# A minibinder for a BrnA antitoxin family protein

Our target was a BrnA antitoxin family protein from the Telluria group.

Target sequence: MPAEEEDAAITAAALADPDNPPLTGPQLARFKPARRGRGRPAQAITKVPVSLRLDFVLLESFKATGDGWQTRMNEVLREWAVKHKVMLRHYHATVQKTENEQLTVYECMVLAQDDGAAKEKVKRHLRAEGRDNDARGQVYTVDMGSGMVDGLPLVC

Starting binder sequence: SLSPEDKEEINEIIREVIRKYEEEIEEIKKLPIKEQNKKFEELLKRAVKELQEELEKEGFEPPETGYYKKRFIRKLQLLLRR

Predicted complex (target, then binder):
Amino acid sequence: MPAEEEDAAITAAALADPDNPPLTGPQLARFKPARRGRGRPAQAITKVPVSLRLDFVLLESFKATGDGWQTRMNEVLREWAVKHKVMLRHYHATVQKTENEQLTVYECMVLAQDDGAAKEKVKRHLRAEGRDNDARGQVYTVDMGSGMVDGLPLVC
Amino acid sequence: SLSPEDKEEINEIIREVIRKYEEEIEEIKKLPIKEQNKKFEELLKRAVKELQEELEKEGFEPPETGYYKKRFIRKLQLLLRR
């Protein structure tokens, strides 16, 4: 589907009829039925190739655990990152000016550790682009979990 | 692939969560603008969490992408501005 033009039309229709804007078929296609007692399918997580220098014995020790050893490494790193609170999350952020009737001046996704960091990153990003007036606006943030939203800028 | 009945149920769940917050949004509109901003942000966080919980309770697995949350947030923001 020509997503941009169709998405804009759907968004405009939703704004014009606040009663009952349904999600569209393409938006719904990403939902899955999950049933009680069934294992949840692993969602595809984007993995990026990296080069690491590891202790030889450490690497061989993981290899010796057999098939899936790379996945086990990834899991260990993820668990450590969560436990030590370094795991980033996606936040949805909007910036609004209060003196002009809550006018939205910026919208983005932010990778950040927490709500406060997300707000700081948005403000820093706007200042770096010379948008100091916008950076003084009210920032709303919502934790989106692991979900990225296509079509919005990503602030790291 | 979701059945037509499942798709309609998802949309109904979304509408029901929106309806729960409509009255609270109207009360927020009566506040001074600084209080509106704070109260609305708190509302957004609660509403997005509740939406995810209601979908999971009804047996749906929301996608990793946050598109459905973005649409929901935009709807609530529209209600505040109306």

Every structure and every effect on binding here came from a computer model's assessment of the interface, and none was measured.

## Charged side chains on helices 2 and 3

We begin on the binder's helix 2 with p.Lys49Arg, which was predicted to leave binding about the same. Neither lysine nor arginine held a steady contact with the target. The starting design remained the template, meaning the best design so far, on which the next mutant was built.

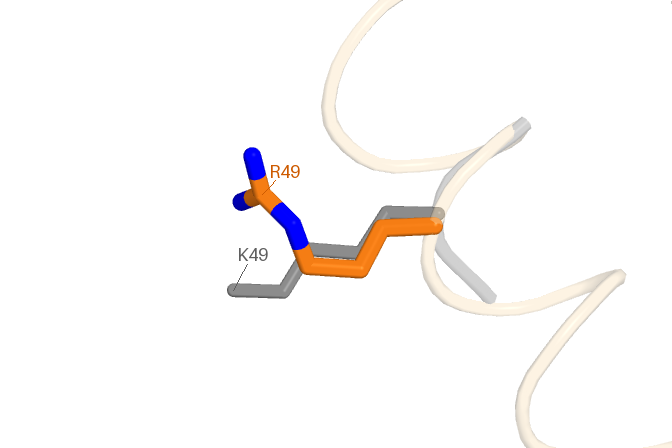
The p.Lys49Arg swap, with the old side chain gray and the new one orange; target residues, blue in close-ups, are too distant to appear here. Here and below, any dashes link polar atoms that lie close in one sampled model; a bond that most other predictions lack is treated as absent in the text.

On the same helix, p.Glu41Met was predicted to diminish binding. Consider what the glutamate had been doing: although close to the target's like-charged Asp115, it formed a salt bridge with Lys119, hydrogen-bonded to Thr141 and rested against Tyr140. Methionine has no charge and hydrogen-bonds poorly, so it probably could not replace those polar links. The mutant could not be placed reliably on the target, however, and its contacts remained uncertain.

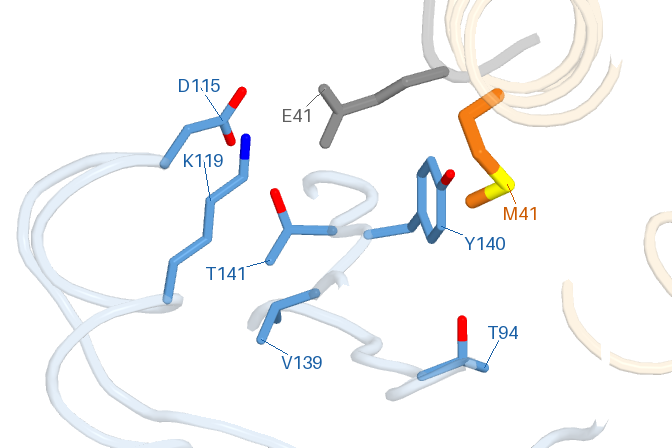
The p.Glu41Met swap with target Asp115, Lys119, Tyr140 and Thr141.

Over on helix 3, p.Lys70Arg was predicted to boost binding and became the template. Lysine had lain against the target's Val149 and Leu152. Arginine kept those contacts and added salt bridges to target Glu6 and Glu107. Its broad, positively charged tip likely reached acidic groups that lysine had not engaged.

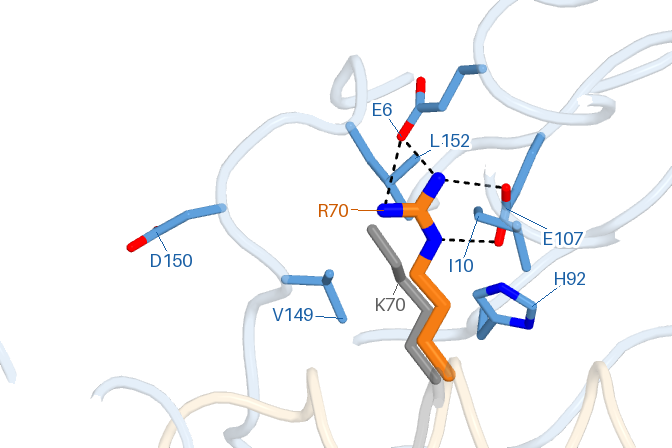
The p.Lys70Arg swap with target Glu6, Glu107, Val149 and Leu152.

The helix 2 mutant p.Lys45Gly was predicted to bind more weakly, and was set aside. Lysine had formed a salt bridge with the target's Asp115, whereas glycine made no lasting contact. Glycine also tends to loosen helices, so the cost may have come from the missing charge, a more flexible backbone, or both.

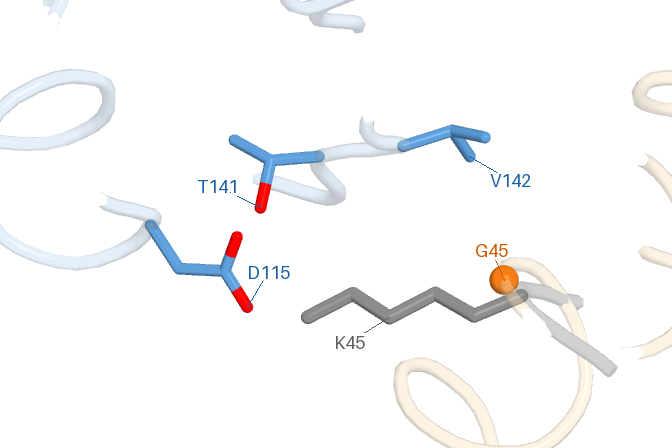
The p.Lys45Gly swap with target Asp115, Thr141 and Val142.

Back on helix 3, p.Arg70Asn was predicted to destabilize the complex, so arginine stayed. The model gave no dependable arrangement for this mutant. Still, we can infer that a short, neutral asparagine was poorly suited to pairing with the target's glutamates or to covering Val149 and Leu152, which both longer side chains had touched.

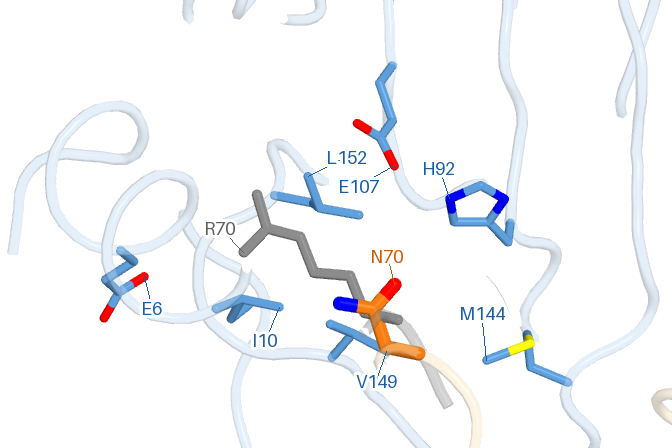
The p.Arg70Asn swap with target Glu6, Glu107, Val149 and Leu152.

## Along helix 3

Near the start of helix 3, p.Pro63Asp was predicted to stabilize the complex, and it joined Arg70 in the template. Proline had sat against the target's Arg30 and Phe31. With aspartate the binder shifted, and the new residue only grazed target Ala42, Gln43, Ser146 and Gly147. Meanwhile the binder's Leu2 and Lys7 lost contacts, while its Asp6 and Phe60 picked up the target's Arg38. The benefit may have come from this rearrangement, since aspartate's own faint contacts hardly explained it.

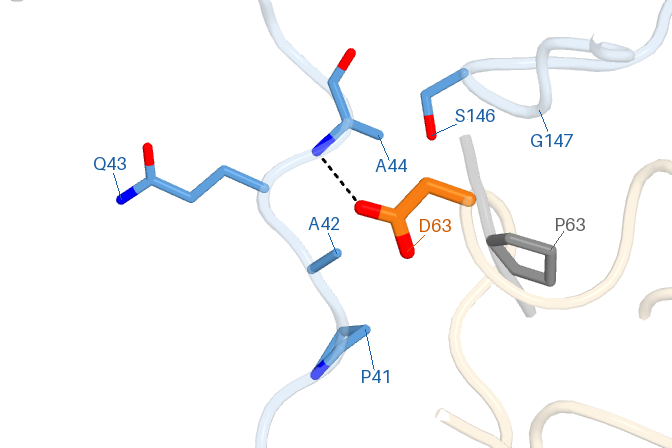
The p.Pro63Asp swap, with the old binder overlaid on the new pose, near target Ala42, Gln43, Ser146 and Gly147.

Further along, p.Arg74Pro was predicted to diminish binding sharply, and was dropped. Arginine had formed salt bridges with the target's Asp7 and Glu107 and leaned on Ile10; proline merely brushed Leu15 and Glu107. The binder's Lys69 also lost target Met144, and its Arg70 lost the bridge to Glu107. Proline lacks the backbone hydrogen-bond donor that the middle of a helix needs, so it may have disturbed this whole stretch.

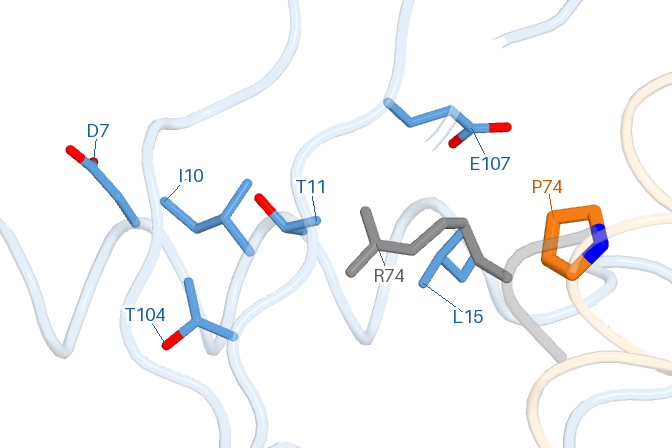
The p.Arg74Pro swap with target Asp7, Ile10, Leu15 and Glu107.

## Charged positions across the helices

On helix 1, p.Glu12Met made little difference to predicted binding. Neither side chain engaged the target steadily. The binder's recently gained contacts with target Arg38 disappeared, which suggested that they had contributed little.

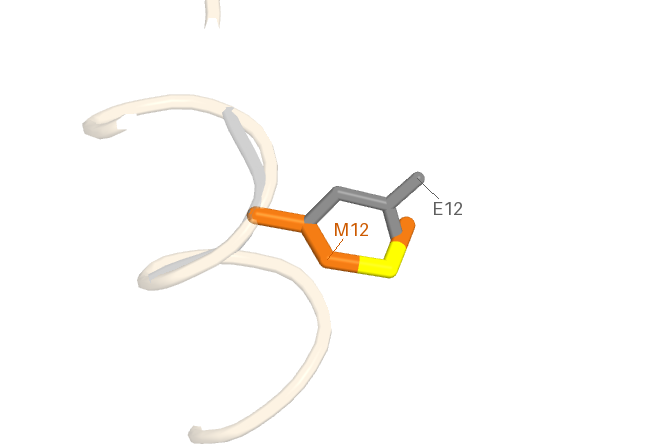
The p.Glu12Met swap, with the old binder overlaid on the new pose and no target residue near enough to draw.

At the same position, p.Glu12Gln was predicted to bind about as tightly as the template. Glutamine removed the charge while staying polar, and it too found no regular partner. Glu12 stayed.

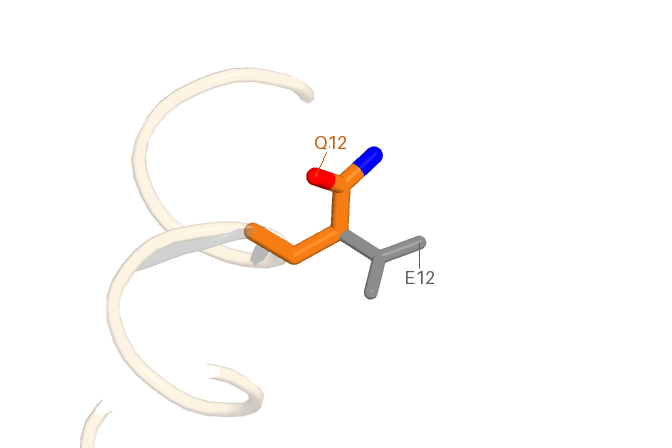
The p.Glu12Gln swap, with the old binder overlaid on the new pose and no target residue in range.

What about reversing a charge? On helix 3, p.Lys69Glu was predicted to leave binding essentially unchanged, and was not kept. Both side chains lay against the target's Met144, so this contact probably relied on their carbon stems more than on their charged tips.

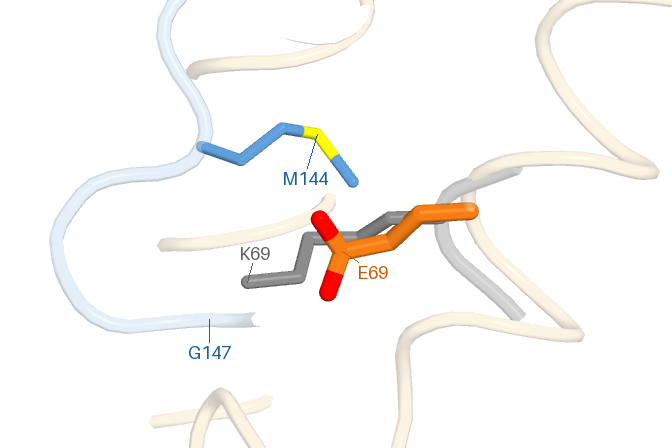
The p.Lys69Glu swap with target Met144 and Gly147.

The opposite reversal on helix 2, p.Glu53Lys, was predicted neither to stabilize nor to destabilize the complex. Neither residue had a steady target partner. The binder shifted and its Arg74 lost the bridge to target Asp7, apparently at little cost. The template stood.

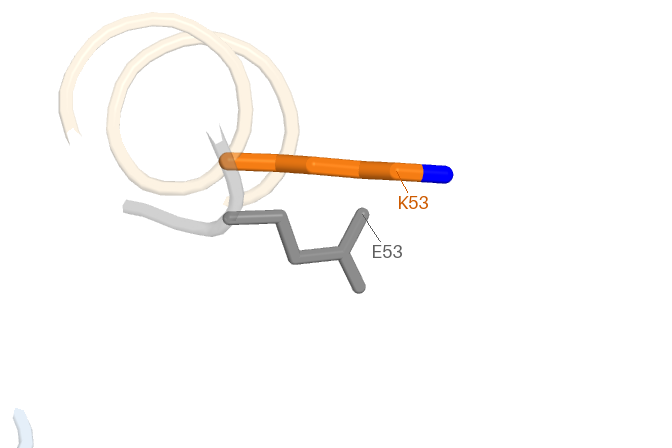
The p.Glu53Lys swap, with no target residue close enough to show.

With p.Glu23Asp on helix 1, predicted binding again held level, and the swap was left behind. It shortened an acidic side chain that had no lasting contact with the target at either length.

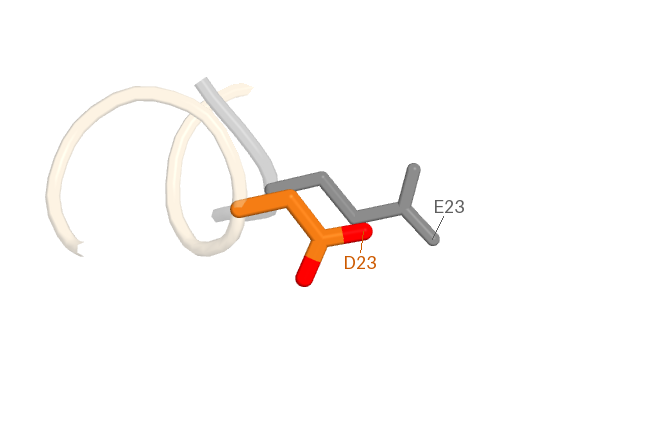
The p.Glu23Asp swap, with no target residue within drawing distance.

The mutant p.Glu12Arg was also predicted to bind much as the template did. Arginine came near the target's Lys32, a pairing of like charges with no evident penalty. Binder position 12 had now tolerated acidic, nonpolar, neutral polar and basic side chains, and the template kept its glutamate.

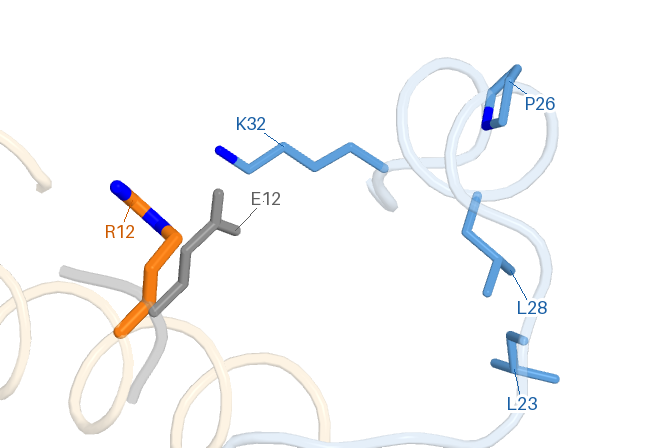
The p.Glu12Arg swap with target Leu23, Pro26, Leu28 and Lys32.

On helix 3, p.Arg74Asn had no appreciable predicted effect, and the template was retained. Asparagine gave up the salt bridges to target Asp7 and Glu107, and only skimmed the latter. Now recall proline at this position. Both swaps removed those bridges, yet only proline was predicted to diminish binding, which pointed to backbone disruption as the likelier cause.

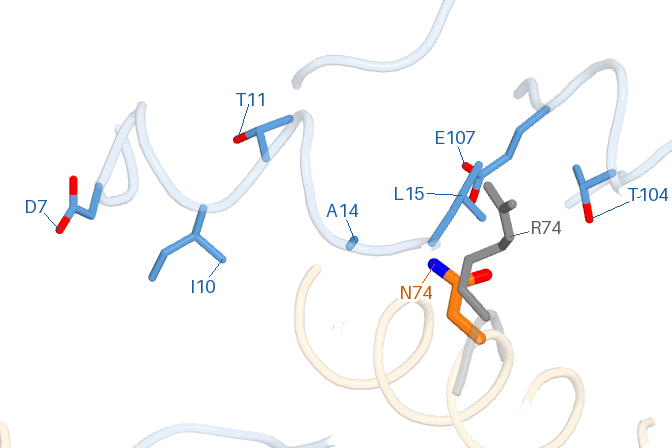
The p.Arg74Asn swap with target Asp7, Ile10 and Glu107.

## Helix 3 and the loop before it

Toward the end of helix 3, the mutant p.Gln77Phe was predicted to bind more tightly and became the template. Glutamine had hydrogen-bonded to the target's Thr94; phenylalanine instead settled against Gln96 and Tyr140 on the target's strands. The binder shifted, its Asn37 gaining a hydrogen bond to target Gln138 and its Arg81 engaging target Gln96 and Leu103, while its Arg74 lost its salt bridges. A broad aromatic ring plausibly suited this surface better than an amide, though the surrounding changes may have contributed.

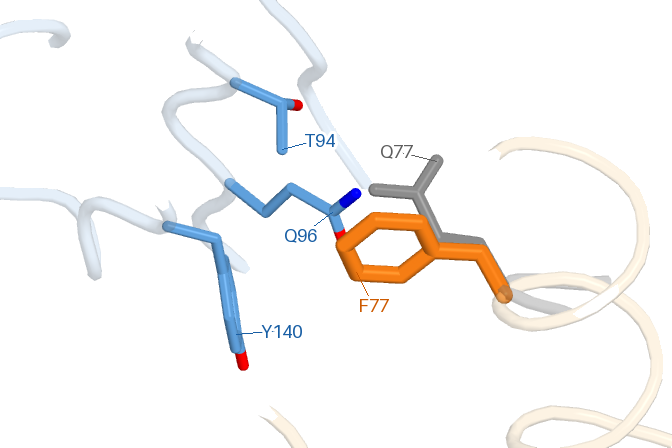
The p.Gln77Phe swap with target Thr94, Gln96 and Tyr140.

Earlier in that helix, p.Gly66Ala was predicted to leave the complex about as stable as before. Glycine had lightly touched the target's Met144, Met148 and Val149, while alanine rested on Gly147 in a shifted pose. The extra methyl group brought no clear advantage, so glycine stayed.

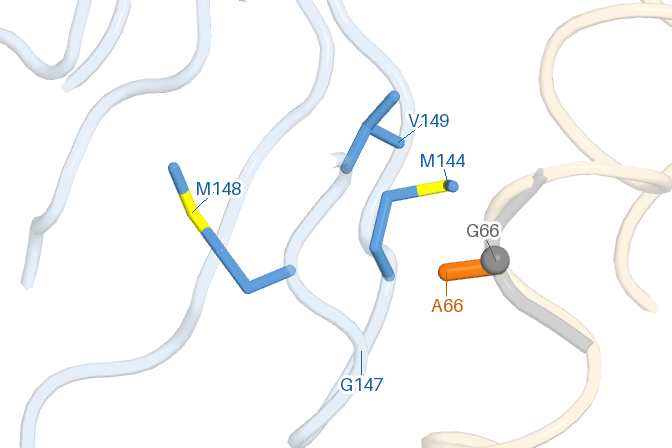
The p.Gly66Ala swap, with the old binder overlaid on the new pose, near target Met144, Gly147, Met148 and Val149.

In the preceding loop, p.Phe60Tyr was predicted neither to boost nor to diminish binding, and was not adopted. In this template the phenylalanine had no steady target contact, and adding a hydroxyl gave it none. The binder shifted, trading contacts elsewhere for no apparent net gain.

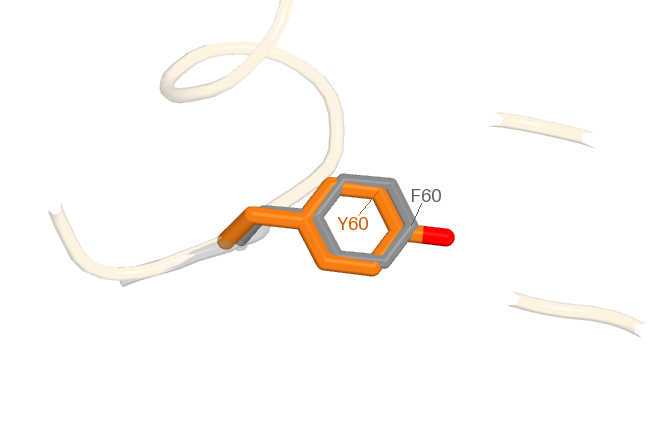
The p.Phe60Tyr swap, with the old binder overlaid on the new pose and no target residue near enough to appear.

## The interface as a whole

The best design carried p.Pro63Asp, p.Lys70Arg and p.Gln77Phe. It was predicted to bind far more tightly than the starting binder, through a confidently modelled interface.

Final binder sequence: SLSPEDKEEINEIIREVIRKYEEEIEEIKKLPIKEQNKKFEELLKRAVKELQEELEKEGFEPDETGYYKRRFIRKLFLLLRR

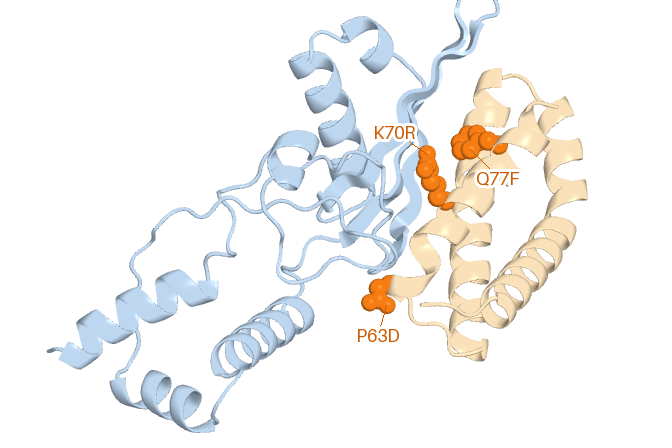
The whole final complex, with the target pale blue, the binder pale orange and the side chains that differ from the start as orange spheres.

So what did the predictions favor? Binder helices 2 and 3 carried the interface. On helix 2, they favored an acid at position 41, facing the target's Lys119 and Thr141, and a base at 45, facing its Asp115. Around these, binder Asn37 hydrogen-bonded to target Gln138 and Tyr140, while nonpolar Phe40, Leu44 and Val48 covered target Tyr140 and Val142, though no swap tested those supporting positions.

On helix 3, the predictions favored arginine at 70, spanning the target's Glu107, Val149 and Leu152, and an aromatic ring at 77, against its Gln96 and Tyr140. They preferred aspartate to proline at 63, for reasons less clear. Position 69 accepted either charge beside target Met144, and the binder's untested Ile73 and Arg81 completed the contact with the strands.

They disfavored trading Glu41 for nonpolar methionine, stripping position 45 down to glycine, shortening Arg70 to a neutral asparagine and, above all, putting proline into helix 3 at position 74.